The target was a YCII-related domain-containing protein.

Target sequence: MRVMVMVKATPSSEAGAMPDGQLLADMGRYNEELVKAGVMLAGEGLHPSSRGVRVRFSGSTRTVTDGPFTETHELVAGFWLWQVRSMEEAIEWVRRCPNPMPEDSEIEIRPVFEAEDFGPEFTPELREQEERLRQTLASRG

Starting nanobody, numbered sequentially along the chain rather than by an antibody scheme: QVQLQESGGGLVQAGGSLRLSCAASGNFFAFFGMGWYRQAPGKEREFVAAIDFFGRTNYADSVKGRFTISRDNAKNTVYLQMNSLKPEDTAVYYCASTSGTYWGQGTQVTVSS

In silico complex, binder last:
Amino acid sequence: MRVMVMVKATPSSEAGAMPDGQLLADMGRYNEELVKAGVMLAGEGLHPSSRGVRVRFSGSTRTVTDGPFTETHELVAGFWLWQVRSMEEAIEWVRRCPNPMPEDSEIEIRPVFEAEDFGPEFTPELREQEERLRQTLASRG
Amino acid sequence: QVQLQESGGGLVQAGGSLRLSCAASGNFFAFFGMGWYRQAPGKEREFVAAIDFFGRTNYADSVKGRFTISRDNAKNTVYLQMNSLKPEDTAVYYCASTSGTYWGQGTQVTVSS
Repeated sequence: MRVMVMVKATPSSEAGAMPDGQLLADMGRYNEELVKAGVMLAGEGLHPSSRGVRVRFSGSTRTVTDGPFTETHELVAGFWLWQVRSMEEAIEWVRRCPNPMPEDSEIEIRPVFEAEDFGPEFTPELREQEERLRQTLASRG
Repeated sequence: QVQLQESGGGLVQAGGSLRLSCAASGNFFAFFGMGWYRQAPGKEREFVAAIDFFGRTNYADSVKGRFTISRDNAKNTVYLQMNSLKPEDTAVYYCASTSGTYWGQGTQVTVSS
């Protein structure tokens, strides 16, 4: 199964605070373990929400709002995409993660939709279309 | 298995600029914290700059405001833009992972007065 693993923002990450050398080294070793285990599929860090934008959809209206955004614990500072056997495996990997922030923080794990999670409205034709798009994106990578 | 190769070193006059590049071979470069370290003759190797997995940067005080680290994950490359170079910046510059696991061979930077 695939999971999205989201590092939630903190006041320090929203302020652009710099990590120290020990945090850099610890996170580096952890990520190398994920790669060696074949768990890591993708991952990126994100800029603070002050560099972000929201577009609100309301009927035919599109409203653009610049960051920063409130509700810091609802914001994402970085993410991984993992290939794991179960949610229990994902939780165990996250338990072993060094705290990515210089303060109390949180990591959210959420299952990614797979083809079997869609109902009968996901026709063979639509599945073929999605597979074509995935192949195109993979060939660019 | 990751291999690192630095380039862009050379001789430059004081006040000049250089851009160092570090090309990584293999997949998964985007997931590594990367850094630049330097060693002058007869001195200990010292930290210069790092960029972590989340894009957070850190700089040695001696280079802050003059040097900029960046990365291009599509090219598997880390850059060090060095501006306002001084003779004391003369060293061999190494690219490395922040874990300490992977190191490049080094590139010479010489700043003449």

Every structure and every change in binding described here came from a computer model assessing predicted interfaces, not from measurement.

## Variant 1: position 56

With tyrosine in place of Arg56, in the binder's CDR2, the design was predicted to bind worse than the start. Arginine had rested against the target's Pro19 and hydrogen-bonded to the backbone of its Pro100. Tyrosine may have been a poor substitute for that long, flexible donor, but the model could not place the variant reliably, so the cause stayed uncertain.

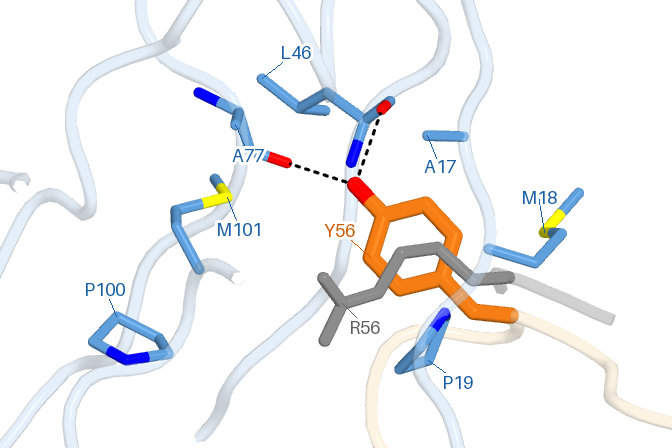
Tyrosine in place of Arg56 near the target's Met18, Pro19 and Pro100, with the old side chain gray, the new one orange and target residues blue. Only one of the repeated predictions is pictured each time, with dashes for its possible hydrogen bonds; some don't hold up in repeat predictions, and the text doesn't count them.

## Variant 2: position 28

Proline in place of Phe28, in CDR1, left predicted binding about the same. Both rings touched the target's Val35, while the binder's Phe31 picked up Val35 and its Phe54 reached the target's Trp80. A small nonpolar side chain apparently served as well as a large one. The starting design remained the running best.

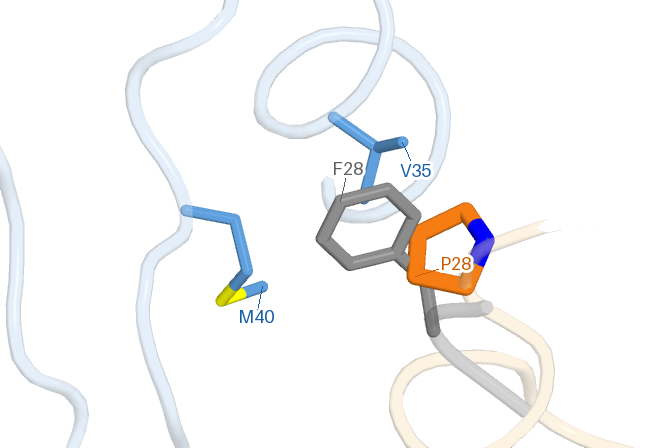
Proline in place of Phe28, beside the target's Val35 and Met40.

## Variant 3: position 98

Methionine in place of Thr98, in CDR3, came out behind in the prediction. Threonine had packed against the target's helical Leu24 and hydrogen-bonded to its backbone. Methionine is longer and has no hydroxyl, so it plausibly sacrificed the bond and crowded the helix, although no dependable pose emerged to show this.

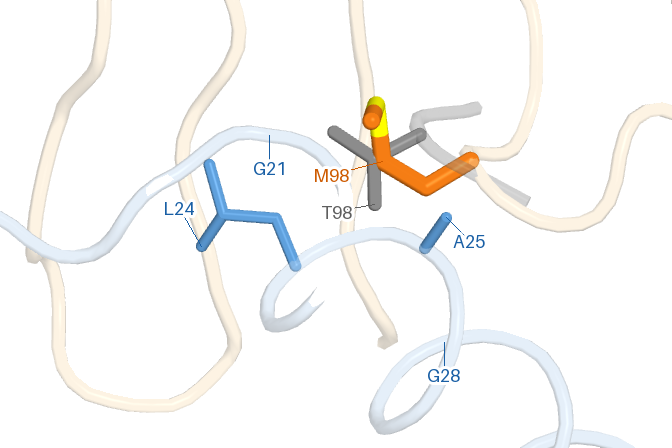
Methionine in place of Thr98, near the target's Gly21, Leu24, Ala25 and Gly28.

## Variant 4: position 54

Tyrosine in place of Phe54, in CDR2, made the design less likely to bind, by the model. Phenylalanine had lain on the target's Val7, Gly45 and Gly78. Glycines lack side chains and can leave a flat floor for a ring. The added hydroxyl may have fitted badly there, but the variant's placement was too uncertain to tell.

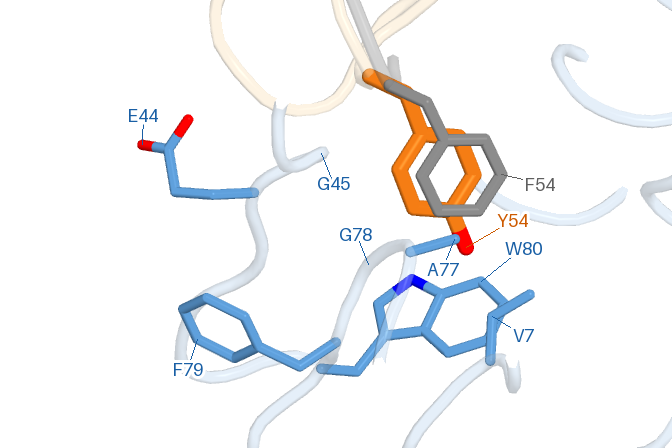
Tyrosine in place of Phe54, among the target's Val7, Gly45, Gly78 and Trp80.

## Variant 5: position 57

Tyrosine in place of Thr57, in CDR2, came out ahead in the prediction and became the running best. Threonine had only grazed the target's Met18 and Pro19, whereas tyrosine packed against Met18. Aromatic rings pair well with methionine, which probably helped.

Other contacts shifted too. The binder's Phe31 gained the target's Val35, Phe54 traded Val7 for Glu44 and Trp80, and Thr98 lost its packing against Leu24.

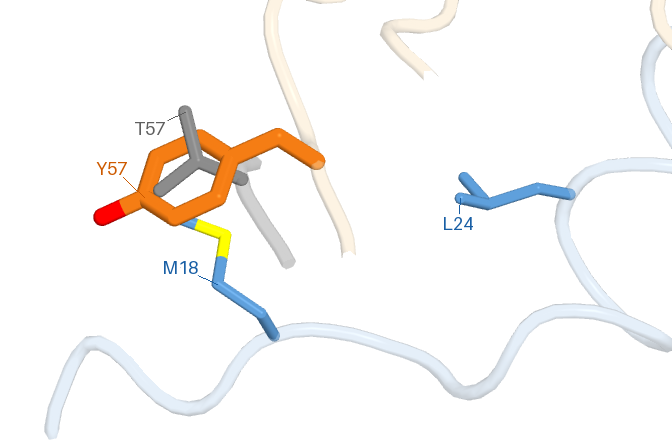
Tyrosine in place of Thr57, with the target's Met18 and Leu24.

## Variant 6: position 54

Glycine in place of Phe54 was predicted to bind far worse than the running best. The ring had covered the target's Glu44, Gly45, Gly78 and Trp80, while glycine scarcely reached the first two. The binder's Phe53 gained Glu44, and its Arg56 lost Met18. Removing the ring likely left a hollow that its neighbor could not fill.

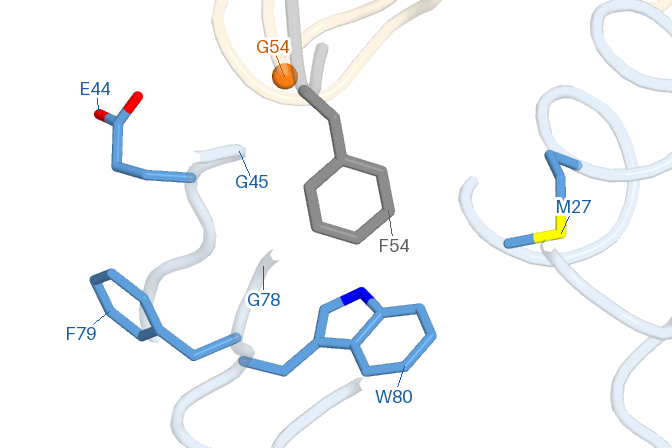
Glycine in place of Phe54, facing the target's Glu44, Gly45, Gly78 and Trp80.

## Variant 7: positions 54 and 57

Isoleucine in place of Phe54, together with valine in place of Tyr57, fell far behind in the prediction. The two rings had covered the target's Gly45 patch and Met18, respectively, and the model found no convincing arrangement without them. Short, branched side chains may have been unable to cover those surfaces, but the loss could not be assigned to either swap alone.

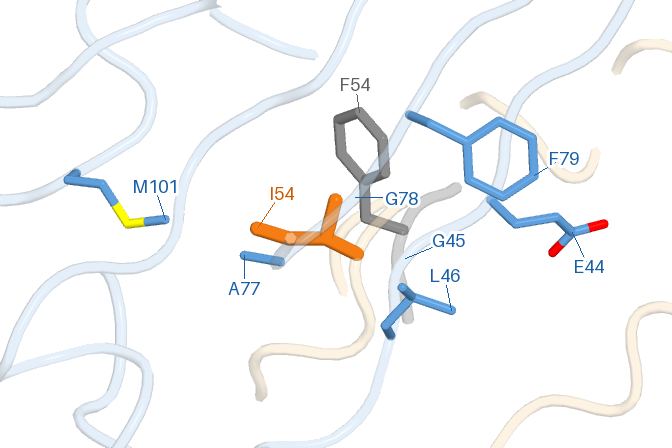
Isoleucine in place of Phe54, near the target's Glu44, Gly45, Gly78 and Phe79.

## Variant 8: position 54

With threonine in place of Phe54, the design was less likely to bind, by the model. Threonine kept the contacts with the target's Glu44 and Gly45 but lost Gly78 and Trp80. It seemed to cover only part of the surface that the ring had occupied.

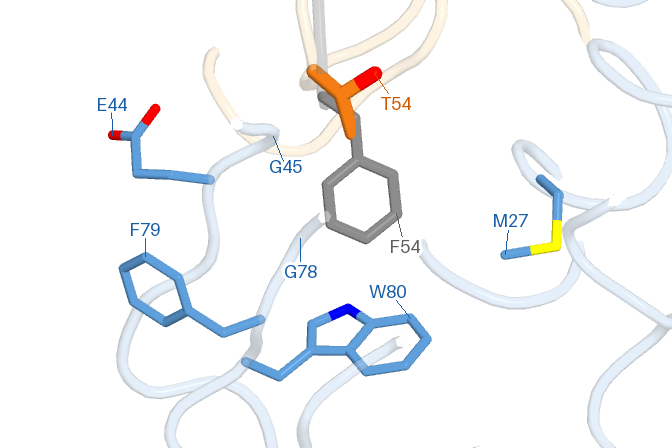
Threonine in place of Phe54, with the target's Glu44, Gly45, Gly78 and Trp80.

## Variant 9: position 53

Leucine in place of Phe53, in CDR2, was predicted to bind better and joined Tyr57 in the running best. Phenylalanine had touched the target's Asn31, Gly43 and Trp80. Leucine kept only Gly43, and the binder's Phe54 lost Gly78. The contacts did not explain the gain, though a smaller hydrophobic side chain may have sat more comfortably beside Phe54.

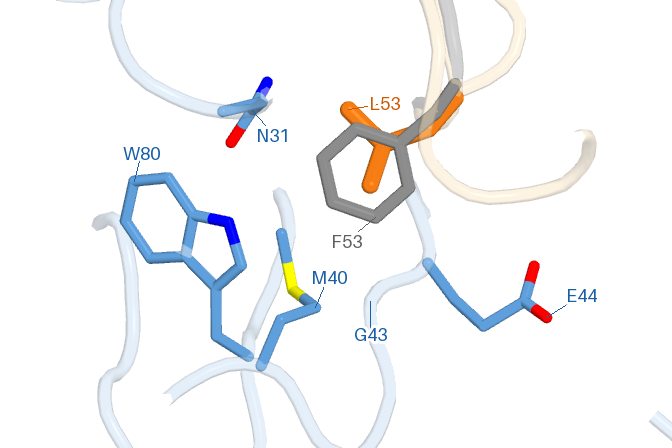
Leucine in place of Phe53, near the target's Asn31, Met40, Gly43 and Trp80.

## Variant 10: position 54

Serine in place of Phe54 made the design much less likely to bind, by the model. The ring had been lying against the target's Glu44, Gly45 and Trp80, and the serine variant had no trustworthy pose. A small polar group presumably could not replace that broad nonpolar face.

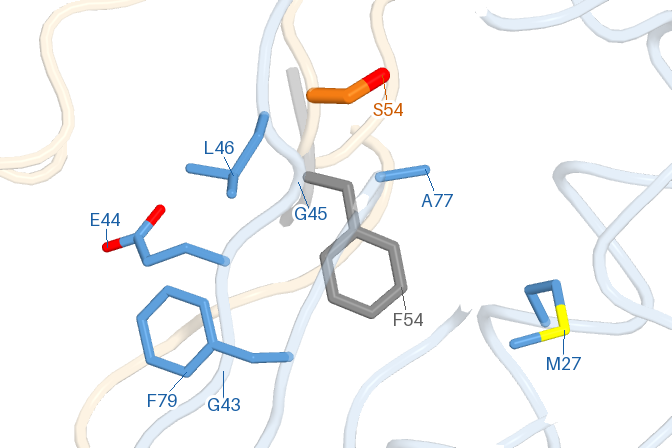
Serine in place of Phe54, near the target's Gly43, Glu44, Gly45 and Phe79.

## Variant 11: positions 58 and 99

Aspartate in place of Asn58, in CDR2, and arginine in place of Ser99, in CDR3, together came out far behind in the prediction. Asparagine had hydrogen-bonded to the backbone of the target's Pro19, and serine had touched Arg29 and hydrogen-bonded to Glu32.

Aspartate cannot normally donate a hydrogen bond to a proline's carbonyl. Arginine might pair with Glu32, but it would also bring bulk and positive charge next to Arg29. Either swap could have hurt, and the complex was too poorly defined to say more.

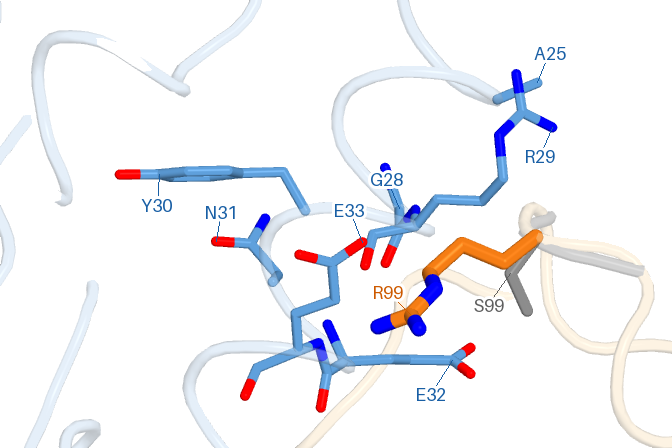
Arginine in place of Ser99, with the variant laid onto the earlier design's pose, near the target's Gly28, Arg29 and Glu32.

## Variant 12: position 28

Tryptophan in place of Phe28 made no real difference to predicted binding, and it was not kept. The larger ring touched the target's Val35, just as phenylalanine had, and found no new partner. Taken with the proline result, this suggested that size mattered little here.

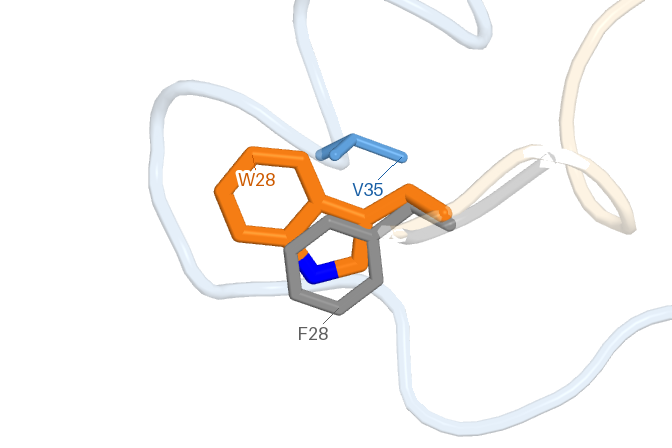
Tryptophan in place of Phe28, beside the target's Val35.

## Variant 13: position 54

The model predicted far worse binding for leucine in place of Phe54. Leucine held on to the target's Gly45 but lost Glu44 and Trp80, while the binder's Leu53 gained Asn31. Hydrophobicity alone was apparently not enough, and a branched chain probably could not cover the strands as a flat ring did.

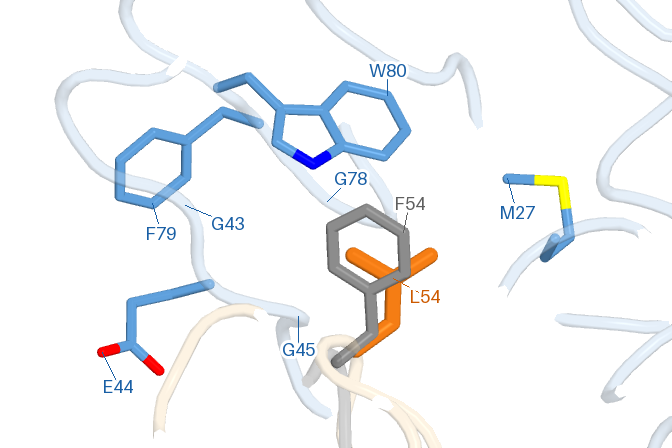
Leucine in place of Phe54, with the target's Glu44, Gly45 and Trp80.

## Variant 14: position 54

Tyrosine in place of Phe54, now alongside Leu53 and Tyr57, finished far behind in the prediction. It kept the target's Glu44 and Gly45, added Gly43, and hydrogen-bonded to Trp80 where phenylalanine had packed against it. Those contacts gave no obvious reason for so large a loss. Burying the hydroxyl may have cost more than the new bond returned.

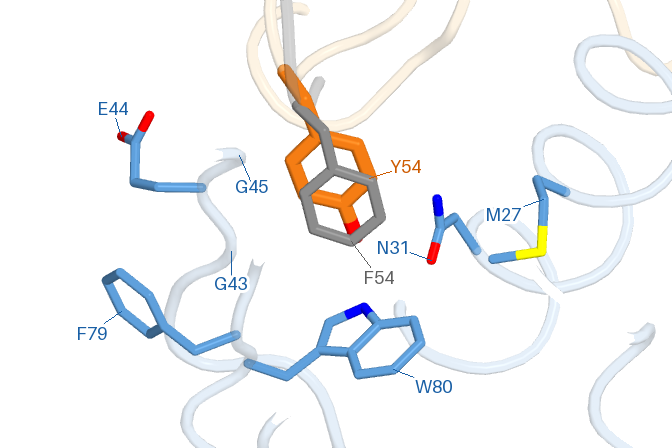
Tyrosine in place of Phe54, with the target's Gly43, Glu44, Gly45 and Trp80.

## Variant 15: position 52

Glycine in place of Asp52, in CDR2, was predicted to bind much worse. Aspartate had packed against the target's Leu24, which glycine hardly touched. The binder's Leu53 gained Trp80 and its Phe54 gained Val7 and Gly78, without rescuing the result. Besides giving up a contact, glycine may have loosened the loop that presented those side chains.

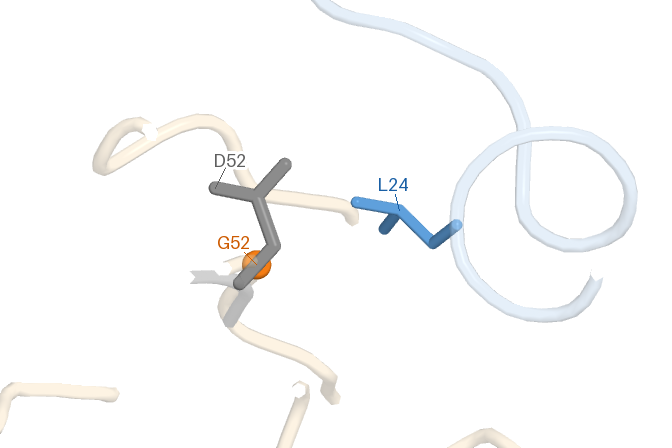
Glycine in place of Asp52, next to the target's Leu24.

## Variant 16: positions 28 and 56

Lysine in place of Phe28, combined with tryptophan in place of Arg56, made the design more likely to bind, by the model, and both entered the running best. Lysine kept the contact with the target's Val35, presumably through its carbon chain. Tryptophan gave up arginine's hydrogen bond to Pro100, retained Met18 and Pro19, and added Ala77. The binder's Leu53 gained Met40, and its Phe54 gained Gly43 and a backbone-to-backbone hydrogen bond with Gly45.

The broad indole may have suited this nonpolar patch in a way that tyrosine, tried on an earlier design, had not. Neither swap was tested alone, however, so the gain belonged to the pair.

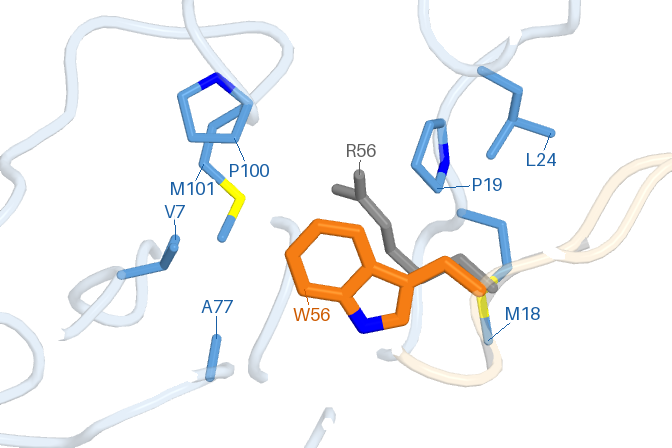
Tryptophan in place of Arg56, among the target's Met18, Pro19, Ala77 and Pro100.

## Variant 17: positions 54 and 57

Histidine in place of Phe54, with tryptophan in place of Tyr57, came out behind in the prediction. Histidine kept the target's Glu44, Gly45 and Trp80 and the backbone bond to Gly45. It exchanged Gly43 for Gly78, and packing on Phe79 for a hydrogen bond to that residue's backbone. Tryptophan touched Met18, as tyrosine had. Histidine's polarity may have been costly to bury, but the contacts gave no clear cause and the swaps were not separated.

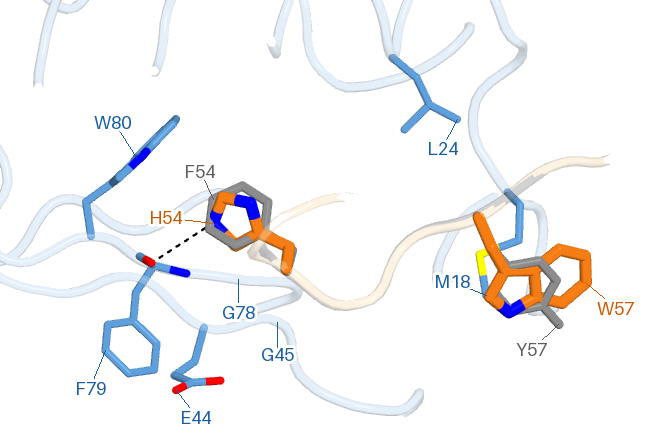
Histidine in place of Phe54 and tryptophan in place of Tyr57, with the target's Met18, Gly45, Phe79 and Trp80.

## What the predictions favored

The overall best was variant 16, which carried Lys28, Leu53, Trp56 and Tyr57. It was predicted to bind far better than the start, and its interface was modelled with confidence.

Final sequence: QVQLQESGGGLVQAGGSLRLSCAASGNKFAFFGMGWYRQAPGKEREFVAAIDLFGWYNYADSVKGRFTISRDNAKNTVYLQMNSLKPEDTAVYYCASTSGTYWGQGTQVTVSS

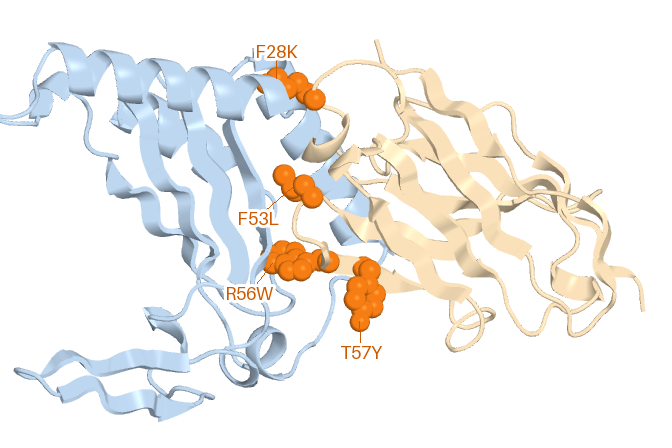
The whole final complex, with the target pale blue, the binder pale orange and side chains that differ from the start as orange spheres.

Above all, the predictions favored phenylalanine at binder position 54, a flat, nonpolar ring lying on the target's Gly43 to Gly45, Phe79 and Trp80. Beside it, leucine was preferred to phenylalanine at 53. The target's Met18 and Pro19 loop suited aromatic packing, from tyrosine at 57 and, with less direct evidence, tryptophan at 56.

The binder's Phe31 and Phe32, never varied, covered the surface around the target's Val35, while position 28 accepted quite different side chains. Compact polar residues supplied hydrogen bonds: the binder's Asn58 and Thr98 to the backbones of the target's Pro19 and Leu24, and its Ser97, Ser99 and Thr101 to the target's Glu32. The binder's Asp52 rested on Leu24.

The predictions argued against small, branched or more polar side chains at 54, glycine at 52, tyrosine at 56, methionine at 98, and the pairing of aspartate at 58 with arginine at 99.